Substitutions in a minibinder against a bacterial VRR-NUC domain-containing protein

Target, a bacterial VRR-NUC domain-containing protein: MSLEKALEKRLTNEVKKMKGLALKFWCVSFTGFPDRVVLIPLGKIFFIEFKDTGKKLSKRQELVHKLLIKLGFQVWVIDTQELLTGFLNAAKG

Starting binder, 90 residues: MKDRKFELTATDKNGESATVTLTFNGDKPEGELTTDQKKPNLALVLLKAANAVVNSIAKKFKLSAEERLEIMEALGKRYGFTIEIKEIKQ

This is the structural model for those sequences.
């Protein structure tokens, strides 16, 4: 199982335990948008980008992530199980 | 099942705006958001984010077009945008 697939499976399972929703979606007409969203009860919204270890965001991804953050959304770039644990702990809080 | 199409325009207090077409196909769980705008701005990214949230909810819960649009408008307002909606009749 690839690292991304393992991270996705763990994210989905752990978010479900928090009574949340995790969705992967395609943005074929708008490149650079995070490919996953996580919704946690009481209105928590997180955008997730999984990357292979050491891979950089594209210039387009950087721009879109900055715009999302400027709007007030949380955007997490996750390329390790340790970072996923950090996200999951933050989402619980 | 007939598609329903809506034109959504998000505008903030500073006049930043974007207009998109949102299409609901009764056979698909997700609304399709399309635009001719190439360069993202805050309004466009807000509309994409709101659509992503609505689609996540709609995957688990059956939502009418009207319910989806109400959530879009509420998310817009939460993040400082007024979303104007016009249905495109076919």
């Amino acid at each position: 199982m690839s690292l991304e697939k393992a991270l996705e499976k763990r994210l989905t399972n752990e978010v479900k335990k928090m009574k949340g929703l995790a969705l992967k979606f395609w943005c074929v007409s708008f490149t650079g948008f995070p490919d996953r969203v996580v919704l946690i009860p009481l209105g928590k919204i997180f955008f997730i980008e999984f990357k292979d270890t050491g891979k950089k965001l594209s210039k387009r991804q950087e721009l879109v992530h900055k715009l999302l953050i400027k709007l007030g959304f949380q955007v997490w770039v996750i390329d390790t199980q340790e970072l996923l644990t950090g996200f999951l702990n933050a989402a619980k809080g | 099942m007939k598609d329903r199409k809506f034109e959504l325009t998000a505008t903030d207090k500073n006049g930043e705006s974007a207009t998109v077409t949102l299409t609901f196909n009764g056979d698909k769980p997700e609304g399709e958001l399309t635009t001719d705008q190439k360069k993202p701005n805050l309004a466009l990214v807000l509309l994409k984010a709101a659509n992503a949230v609505v689609n996540s909810i709609a995957k688990k819960f059956k939502l009418s077009a009207e319910e989806r649009l109400e959530i879009m408008e509420a998310l817009g307002k939460r993040y400082g945008f007024t979303i104007e909606i016009k249905e495109i009749k076919q």

The target's site is largely hydrophobic, running from strand residues Leu21, Leu23, Leu39, Ile45 and Phe47, past loops bearing Phe25, Phe30, Phe33 and Phe73, to a helix carrying Arg60, Leu67 and Leu71. No binder here has been made or tested, so structures and outcomes alike are computed. Each round alters the parent sequence, meaning the best design so far.

Problem 1. Binder loop residue Glu30 only grazes target Leu23. Is the Glu30 to Ser variant predicted to lose affinity?

Solution. No, predicted affinity is about the same. Serine just brushes target Cys27, so the position seems peripheral. The parent sequence stands.

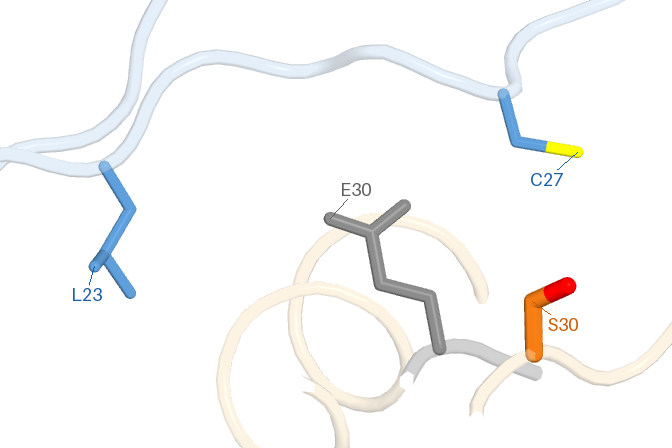
Glu30 to Ser near target Leu23 and Cys27, with the old side chain gray, the new one orange and target residues blue. Throughout, dashed lines are the polar contacts of just the one model drawn; some don't hold up in repeat predictions, and the text doesn't count them.

Problem 2. Val45, in the binder's first helix, rests against target Leu67, Leu68 and Leu71. Does Val45 to Lys improve modelled binding, or is it a liability?

Solution. It's a severe liability, and we keep valine. No reliable pose emerges, probably because burying a charge among leucines is costly.

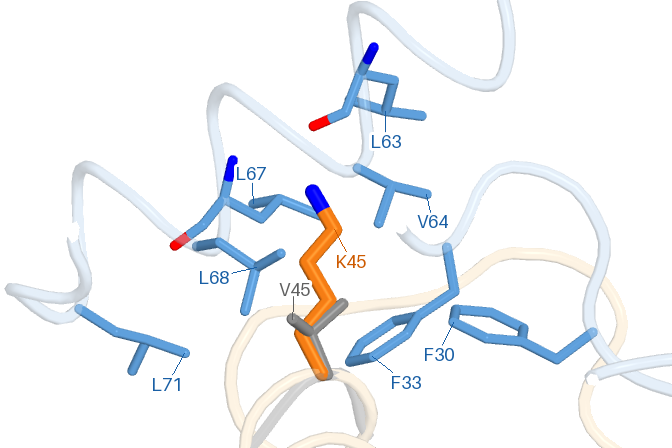
Val45 to Lys, laid onto the parent's pose, with target Leu67, Leu68 and Leu71.

Problem 3. Binder loop residue Pro40 lies against target Phe30, Arg60, Leu63 and Leu67. Does Pro40 to Ile sacrifice computed binding strength?

Solution. Yes, computed strength falls, and proline stays. The variant's placement is uncertain; a bulky, branched side chain may fit this loop poorly.

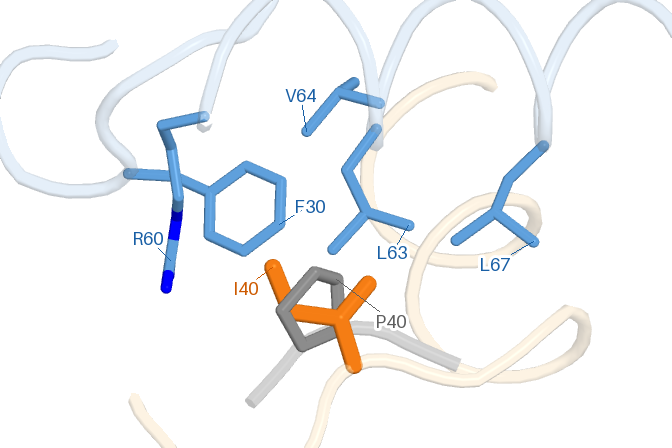
Pro40 to Ile with target Phe30, Arg60, Leu63 and Leu67.

Problem 4. Lys60, in the binder's first helix, leans on target Leu21. Is the Lys60 to Glu variant predicted to be the better binder?

Solution. No, it is predicted worse and is dropped. It has no dependable pose. Glutamate may lack the long carbon chain that lysine lays against leucine.

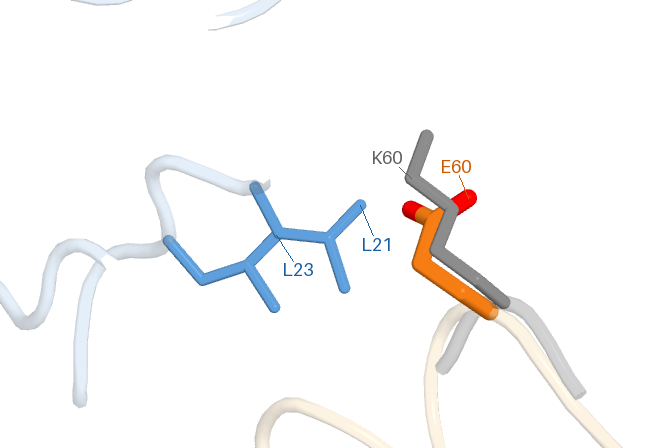
Lys60 to Glu with target Leu21 and Leu23.

Problem 5. Binder loop residue Phe81 meets target Leu71. Is Phe81 to Leu a predicted improvement over the parent sequence?

Solution. No, it's a long step backward, and we discard it. The binder cannot be placed with confidence. Leucine is hydrophobic too, so the position likely needs an aromatic ring's size or shape.

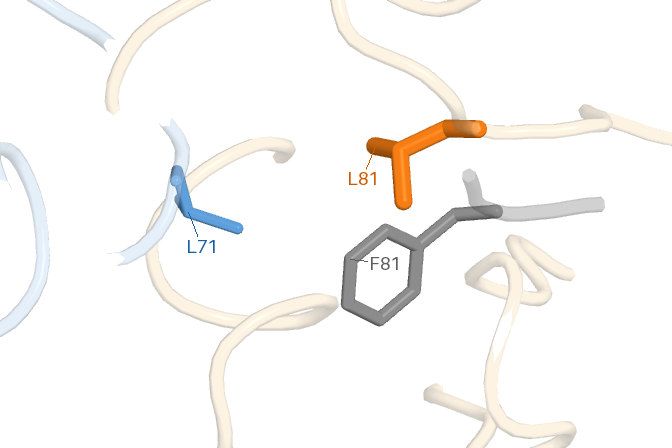
Phe81 to Leu with target Leu71.

Problem 6. Asn55, in the binder's first helix, hardly reaches target Leu23. Is the Asn55 to Gln variant expected to lose affinity?

Solution. No, it gains predicted affinity and becomes the parent sequence. Glutamine skims target Phe25, Cys27 and Val28, while binder Ala49 picks up target Phe33. Such light contacts explain little, but glutamine's greater helix propensity may help.

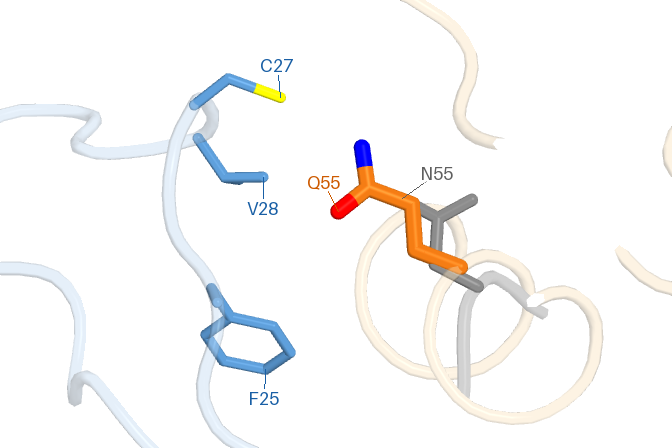
Asn55 to Gln with target Phe25, Cys27 and Val28.

Problem 7. In the same helix, Leu42 covers target Leu67, Lys70 and Leu71, while Lys59 touches target Trp26 and hydrogen-bonds to the target's Lys24 backbone. Does Leu42 to Tyr with Lys59 to Arg improve modelled binding, or is it a liability?

Solution. The pair is a liability and is set aside. Tyrosine keeps leucine's partners, but arginine finds no lasting contact, and binder Leu46 leaves target Leu71. Those losses may be responsible, though we cannot divide the blame between the substitutions.

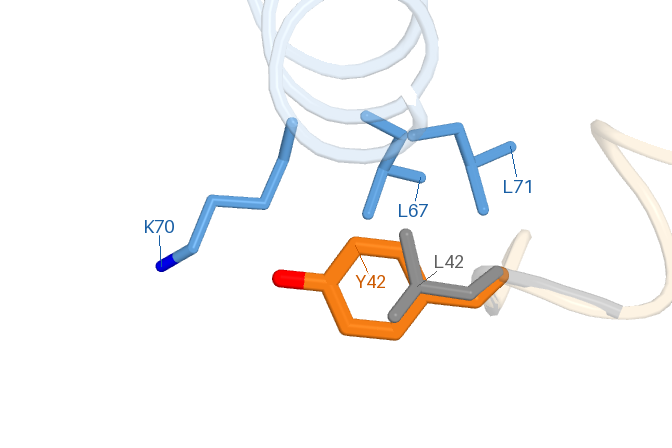
Leu42 to Tyr with target Leu67, Lys70 and Leu71.

Problem 8. Leu33, in the binder's third strand, has no stable target contact, and Pro40 now touches target Arg60, Leu63 and Leu67. Does Leu33 to Met with Pro40 to Asp sacrifice predicted strength?

Solution. No, predicted strength improves, and both enter the parent sequence. Methionine reaches target Phe30, and aspartate forms a salt bridge with target Arg60. Binder Lys38 loses its backbone hydrogen bond to that arginine, and binder Ala49 loses target Phe33. Charge pairing could offer what isoleucine could not, but either substitution may be behind the gain.

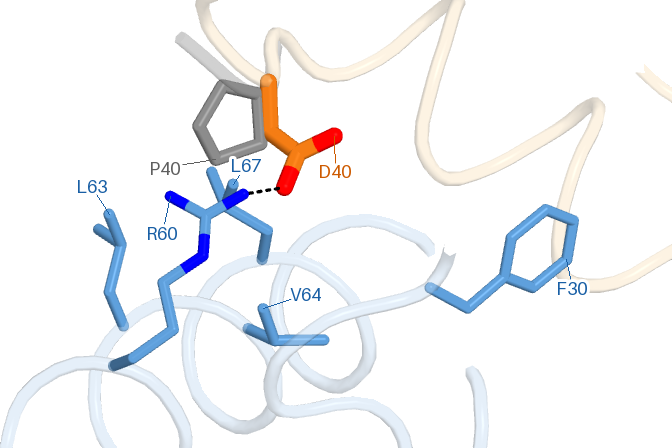
Pro40 to Asp with target Phe30, Arg60, Leu63 and Leu67.

Problem 9. Leu75, in the binder's second helix, only brushes target Ile45. Is the Leu75 to Tyr variant predicted to be the better binder?

Solution. No, it is predicted far worse, so leucine remains. No convincing pose is found. The slight original contact does not explain this; perhaps the ring crowds the interface or the binder's own core.

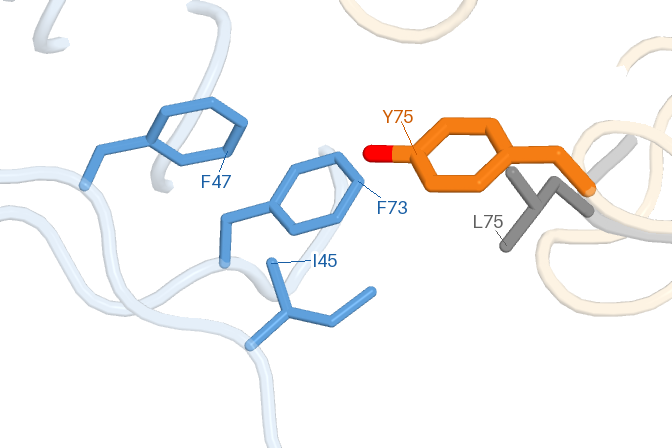
Leu75 to Tyr with target Ile45, Phe47 and Phe73.

Problem 10. We return to binder Phe81, against target Leu71. Is Phe81 to Tyr a predicted improvement over the parent sequence?

Solution. Yes, an improvement, and we adopt it. Tyrosine holds Leu71, consistent with a need for a ring. Binder Glu30 gains target Trp26, and binder Ala49 and Ala52 gain target Phe33. Meanwhile binder Met33, Val45 and Lys48 release target Phe30, Leu68 and Phe33, respectively. The hydroxyl shows no target partner, so the reason for the gain is unclear.

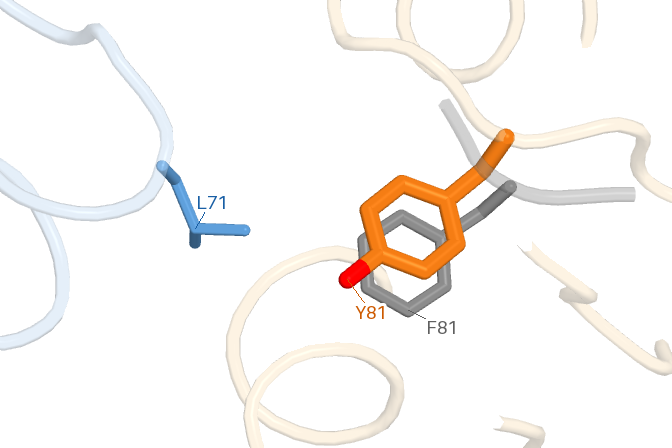
Phe81 to Tyr with target Leu71.

Problem 11. In the binder's second helix, Arg78 touches target Gly43 and hydrogen-bonds to its backbone, while Tyr79 lies on target Gly72 and Phe73. Is the variant combining Arg78 to Tyr and Tyr79 to Phe predicted to lose affinity?

Solution. Yes, predicted affinity falls sharply, and neither is kept. No trustworthy pose remains. Removing arginine's hydrogen-bonding group or Tyr79's hydroxyl could each matter.

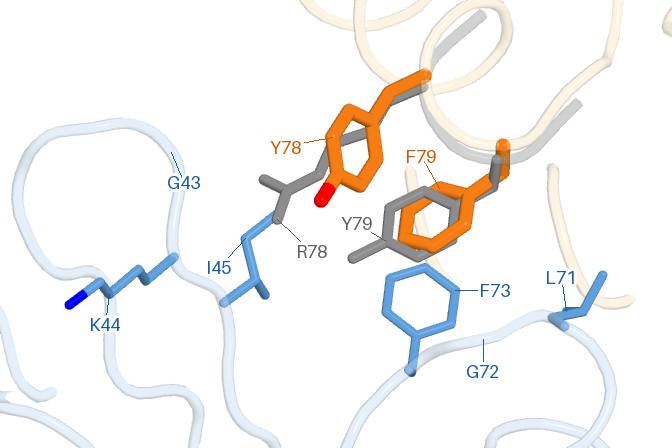
Arg78 to Tyr and Tyr79 to Phe with target Gly43, Gly72 and Phe73.

Problem 12. Leu46, in the binder's first helix, contacts target Leu71 and Phe73, and binder Arg78 still bonds to target Gly43. Does Leu46 to Phe with Arg78 to Ile improve modelled binding, or is it a liability?

Solution. It's a liability, and the parent sequence stands. Phenylalanine retains the same neighbors, but isoleucine loses hold of the target. Both variants lacking Arg78 fare worse, which suggests its hydrogen bond matters, though neither isolates it.

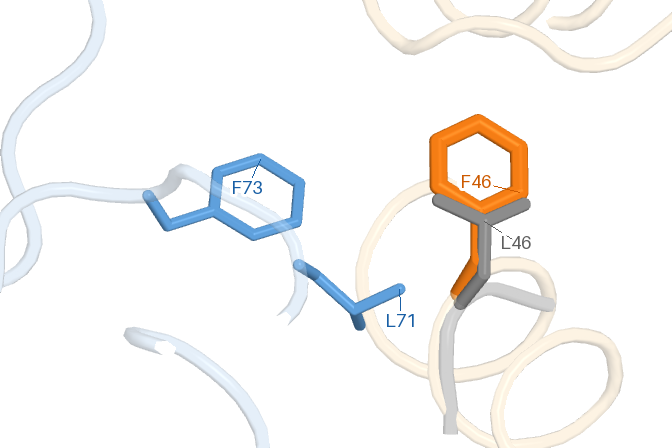
Leu46 to Phe with target Leu71 and Phe73.

Problem 13. In the binder's first helix, Ser56 sits against target Leu23 and Phe25, and Lys59 against target Trp26. Does Ser56 to Trp with Lys59 to Val sacrifice computed strength?

Solution. Yes, computed strength is sacrificed, and we drop both. Tryptophan keeps serine's partners and adds target Trp26 and a hydrogen bond to the target's Lys24 backbone, but valine makes no persistent contact. Binder Val45 and Lys48 regain target Leu68 and Phe33, while binder Glu30, Ala49 and Ala52 lose their round 10 gains. Lys48 also nears the like-charged target Arg60. Repulsion and lost packing may outweigh the new contacts.

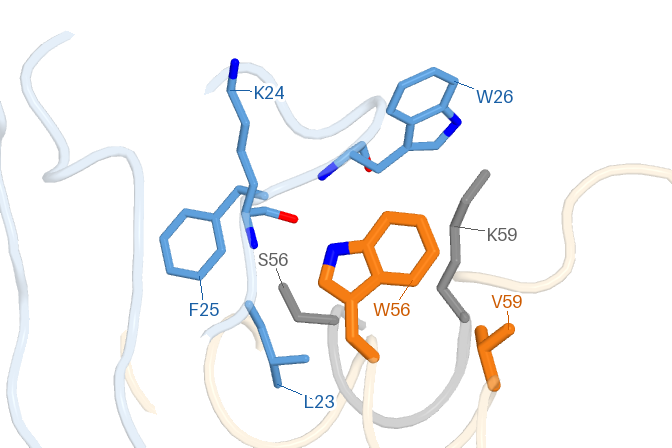
Ser56 to Trp and Lys59 to Val with target Leu23, Lys24, Phe25 and Trp26.

Problem 14. Binder Gln55 lightly touches target Cys27 and Val28. Is the Gln55 to Val variant predicted to be the better binder?

Solution. No, it is predicted worse, and glutamine stays. Valine grazes target Trp26, binder Ser56 loses target Phe25, and binder Lys48 again approaches target Arg60. Valine branches next to the backbone, which may unsettle the helix.

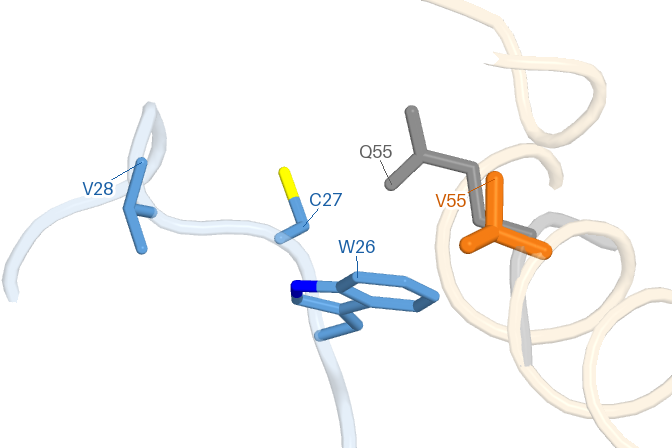
Gln55 to Val with target Trp26, Cys27 and Val28.

Problem 15. Binder Leu46 still spans target Leu71 and Phe73. Is Leu46 to Ala a predicted improvement over the parent sequence?

Solution. No, it's a large step backward and is not carried on. Alanine touches Leu71 but falls short of Phe73, probably leaving a gap in the hydrophobic packing.

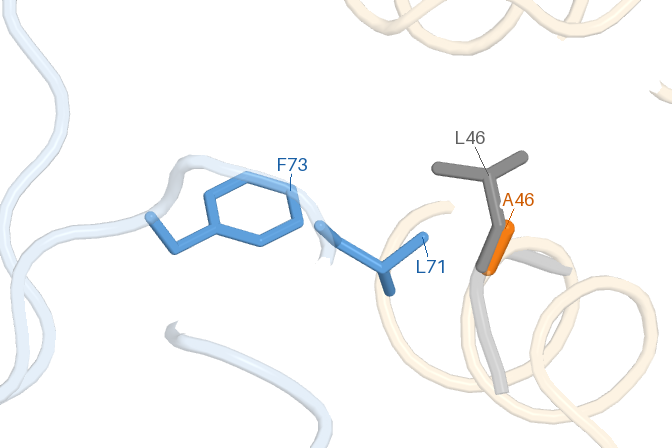
Leu46 to Ala with target Leu71 and Phe73.

Problem 16. Binder Lys60 still rests on target Leu21. Is the Lys60 to Arg variant expected to lose affinity?

Solution. Yes, predicted affinity is lost, so lysine remains. Arginine also touches Leu21, and the contacts offer no explanation. With both glutamate and arginine faring worse, charge alone cannot account for the preference.

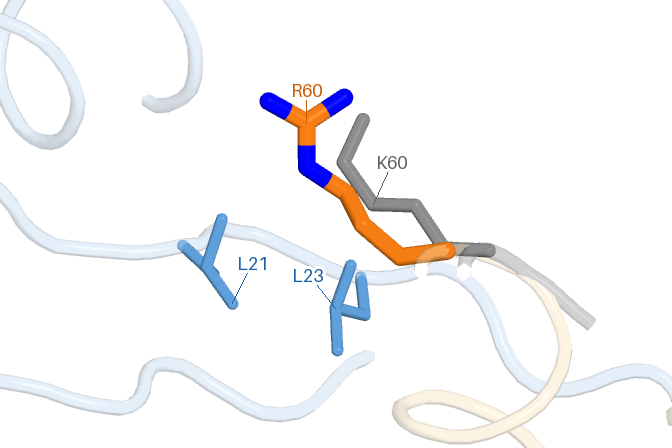
Lys60 to Arg with target Leu21 and Leu23.

Problem 17. In the binder's first helix, Lys48 lies on target Phe30, and Gln55 skims target Cys27 and Val28. Does Lys48 to Tyr with Gln55 to Leu improve modelled binding, or is it a liability?

Solution. It improves modelled binding, and we keep both. Tyrosine nestles against target Phe30 and Phe33 and hydrogen-bonds to target Ser29, while leucine only grazes target Leu23. The pose shifts: binder Leu44, Val45 and Ala49 gain target Phe30, Leu68 and Phe47, respectively, as binder Glu30 leaves target Trp26 and binder Ala49 and Ala52 leave target Phe33. Tyrosine plausibly suits this aromatic loop and removes a positive charge near target Arg60, while leucine favors helices. Their contributions cannot be separated.

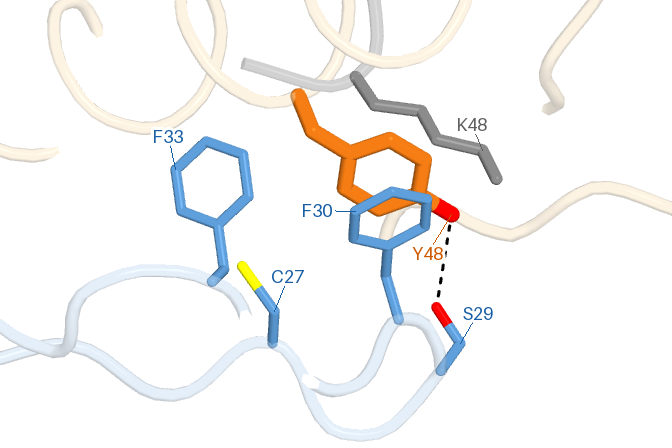
Lys48 to Tyr with target Ser29, Phe30 and Phe33.

The best design overall is this round 17 variant: MKDRKFELTATDKNGESATVTLTFNGDKPEGEMTTDQKKDNLALVLLYAANAVVLSIAKKFKLSAEERLEIMEALGKRYGYTIEIKEIKQ

It carries Leu33 to Met, Pro40 to Asp, Lys48 to Tyr, Asn55 to Leu and Phe81 to Tyr. It is predicted to bind far better than the start, with a confidently modelled interface.

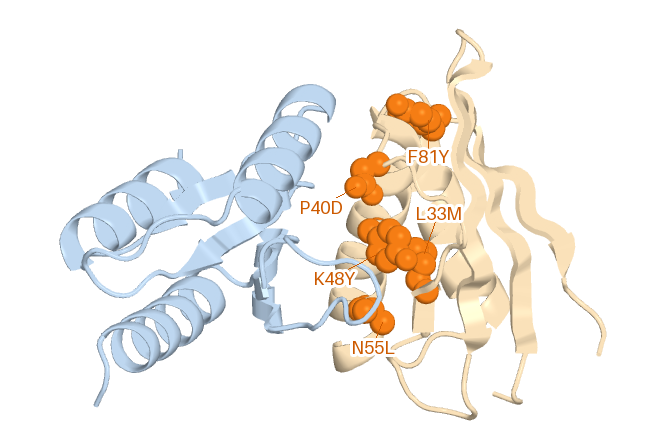
The final complex, with the target pale blue, the binder pale orange and side chains differing from the start as orange spheres.

What does this target want? The predictions favor a hydrophobic face on the binder's first helix: Leu42, Val45 and Leu46 around target Leu71, Ala49 and Ala52 against target Phe47, and Val53 and Ile57 against target Leu39. They favor an aromatic ring at binder position 81, lysine at 60 and probably a helix-friendly residue at 55. With less certainty, since the evidence comes from paired substitutions, they favor binder Asp40 facing target Arg60, binder Met33 and Tyr48 beside the target's Ser29 loop, and retaining binder Lys59, Arg78 and Tyr79. On the binder, they argue against lysine at 45, shrinking Leu46, isoleucine at 40, valine at 55, tyrosine at 75 and losing the ring at 81.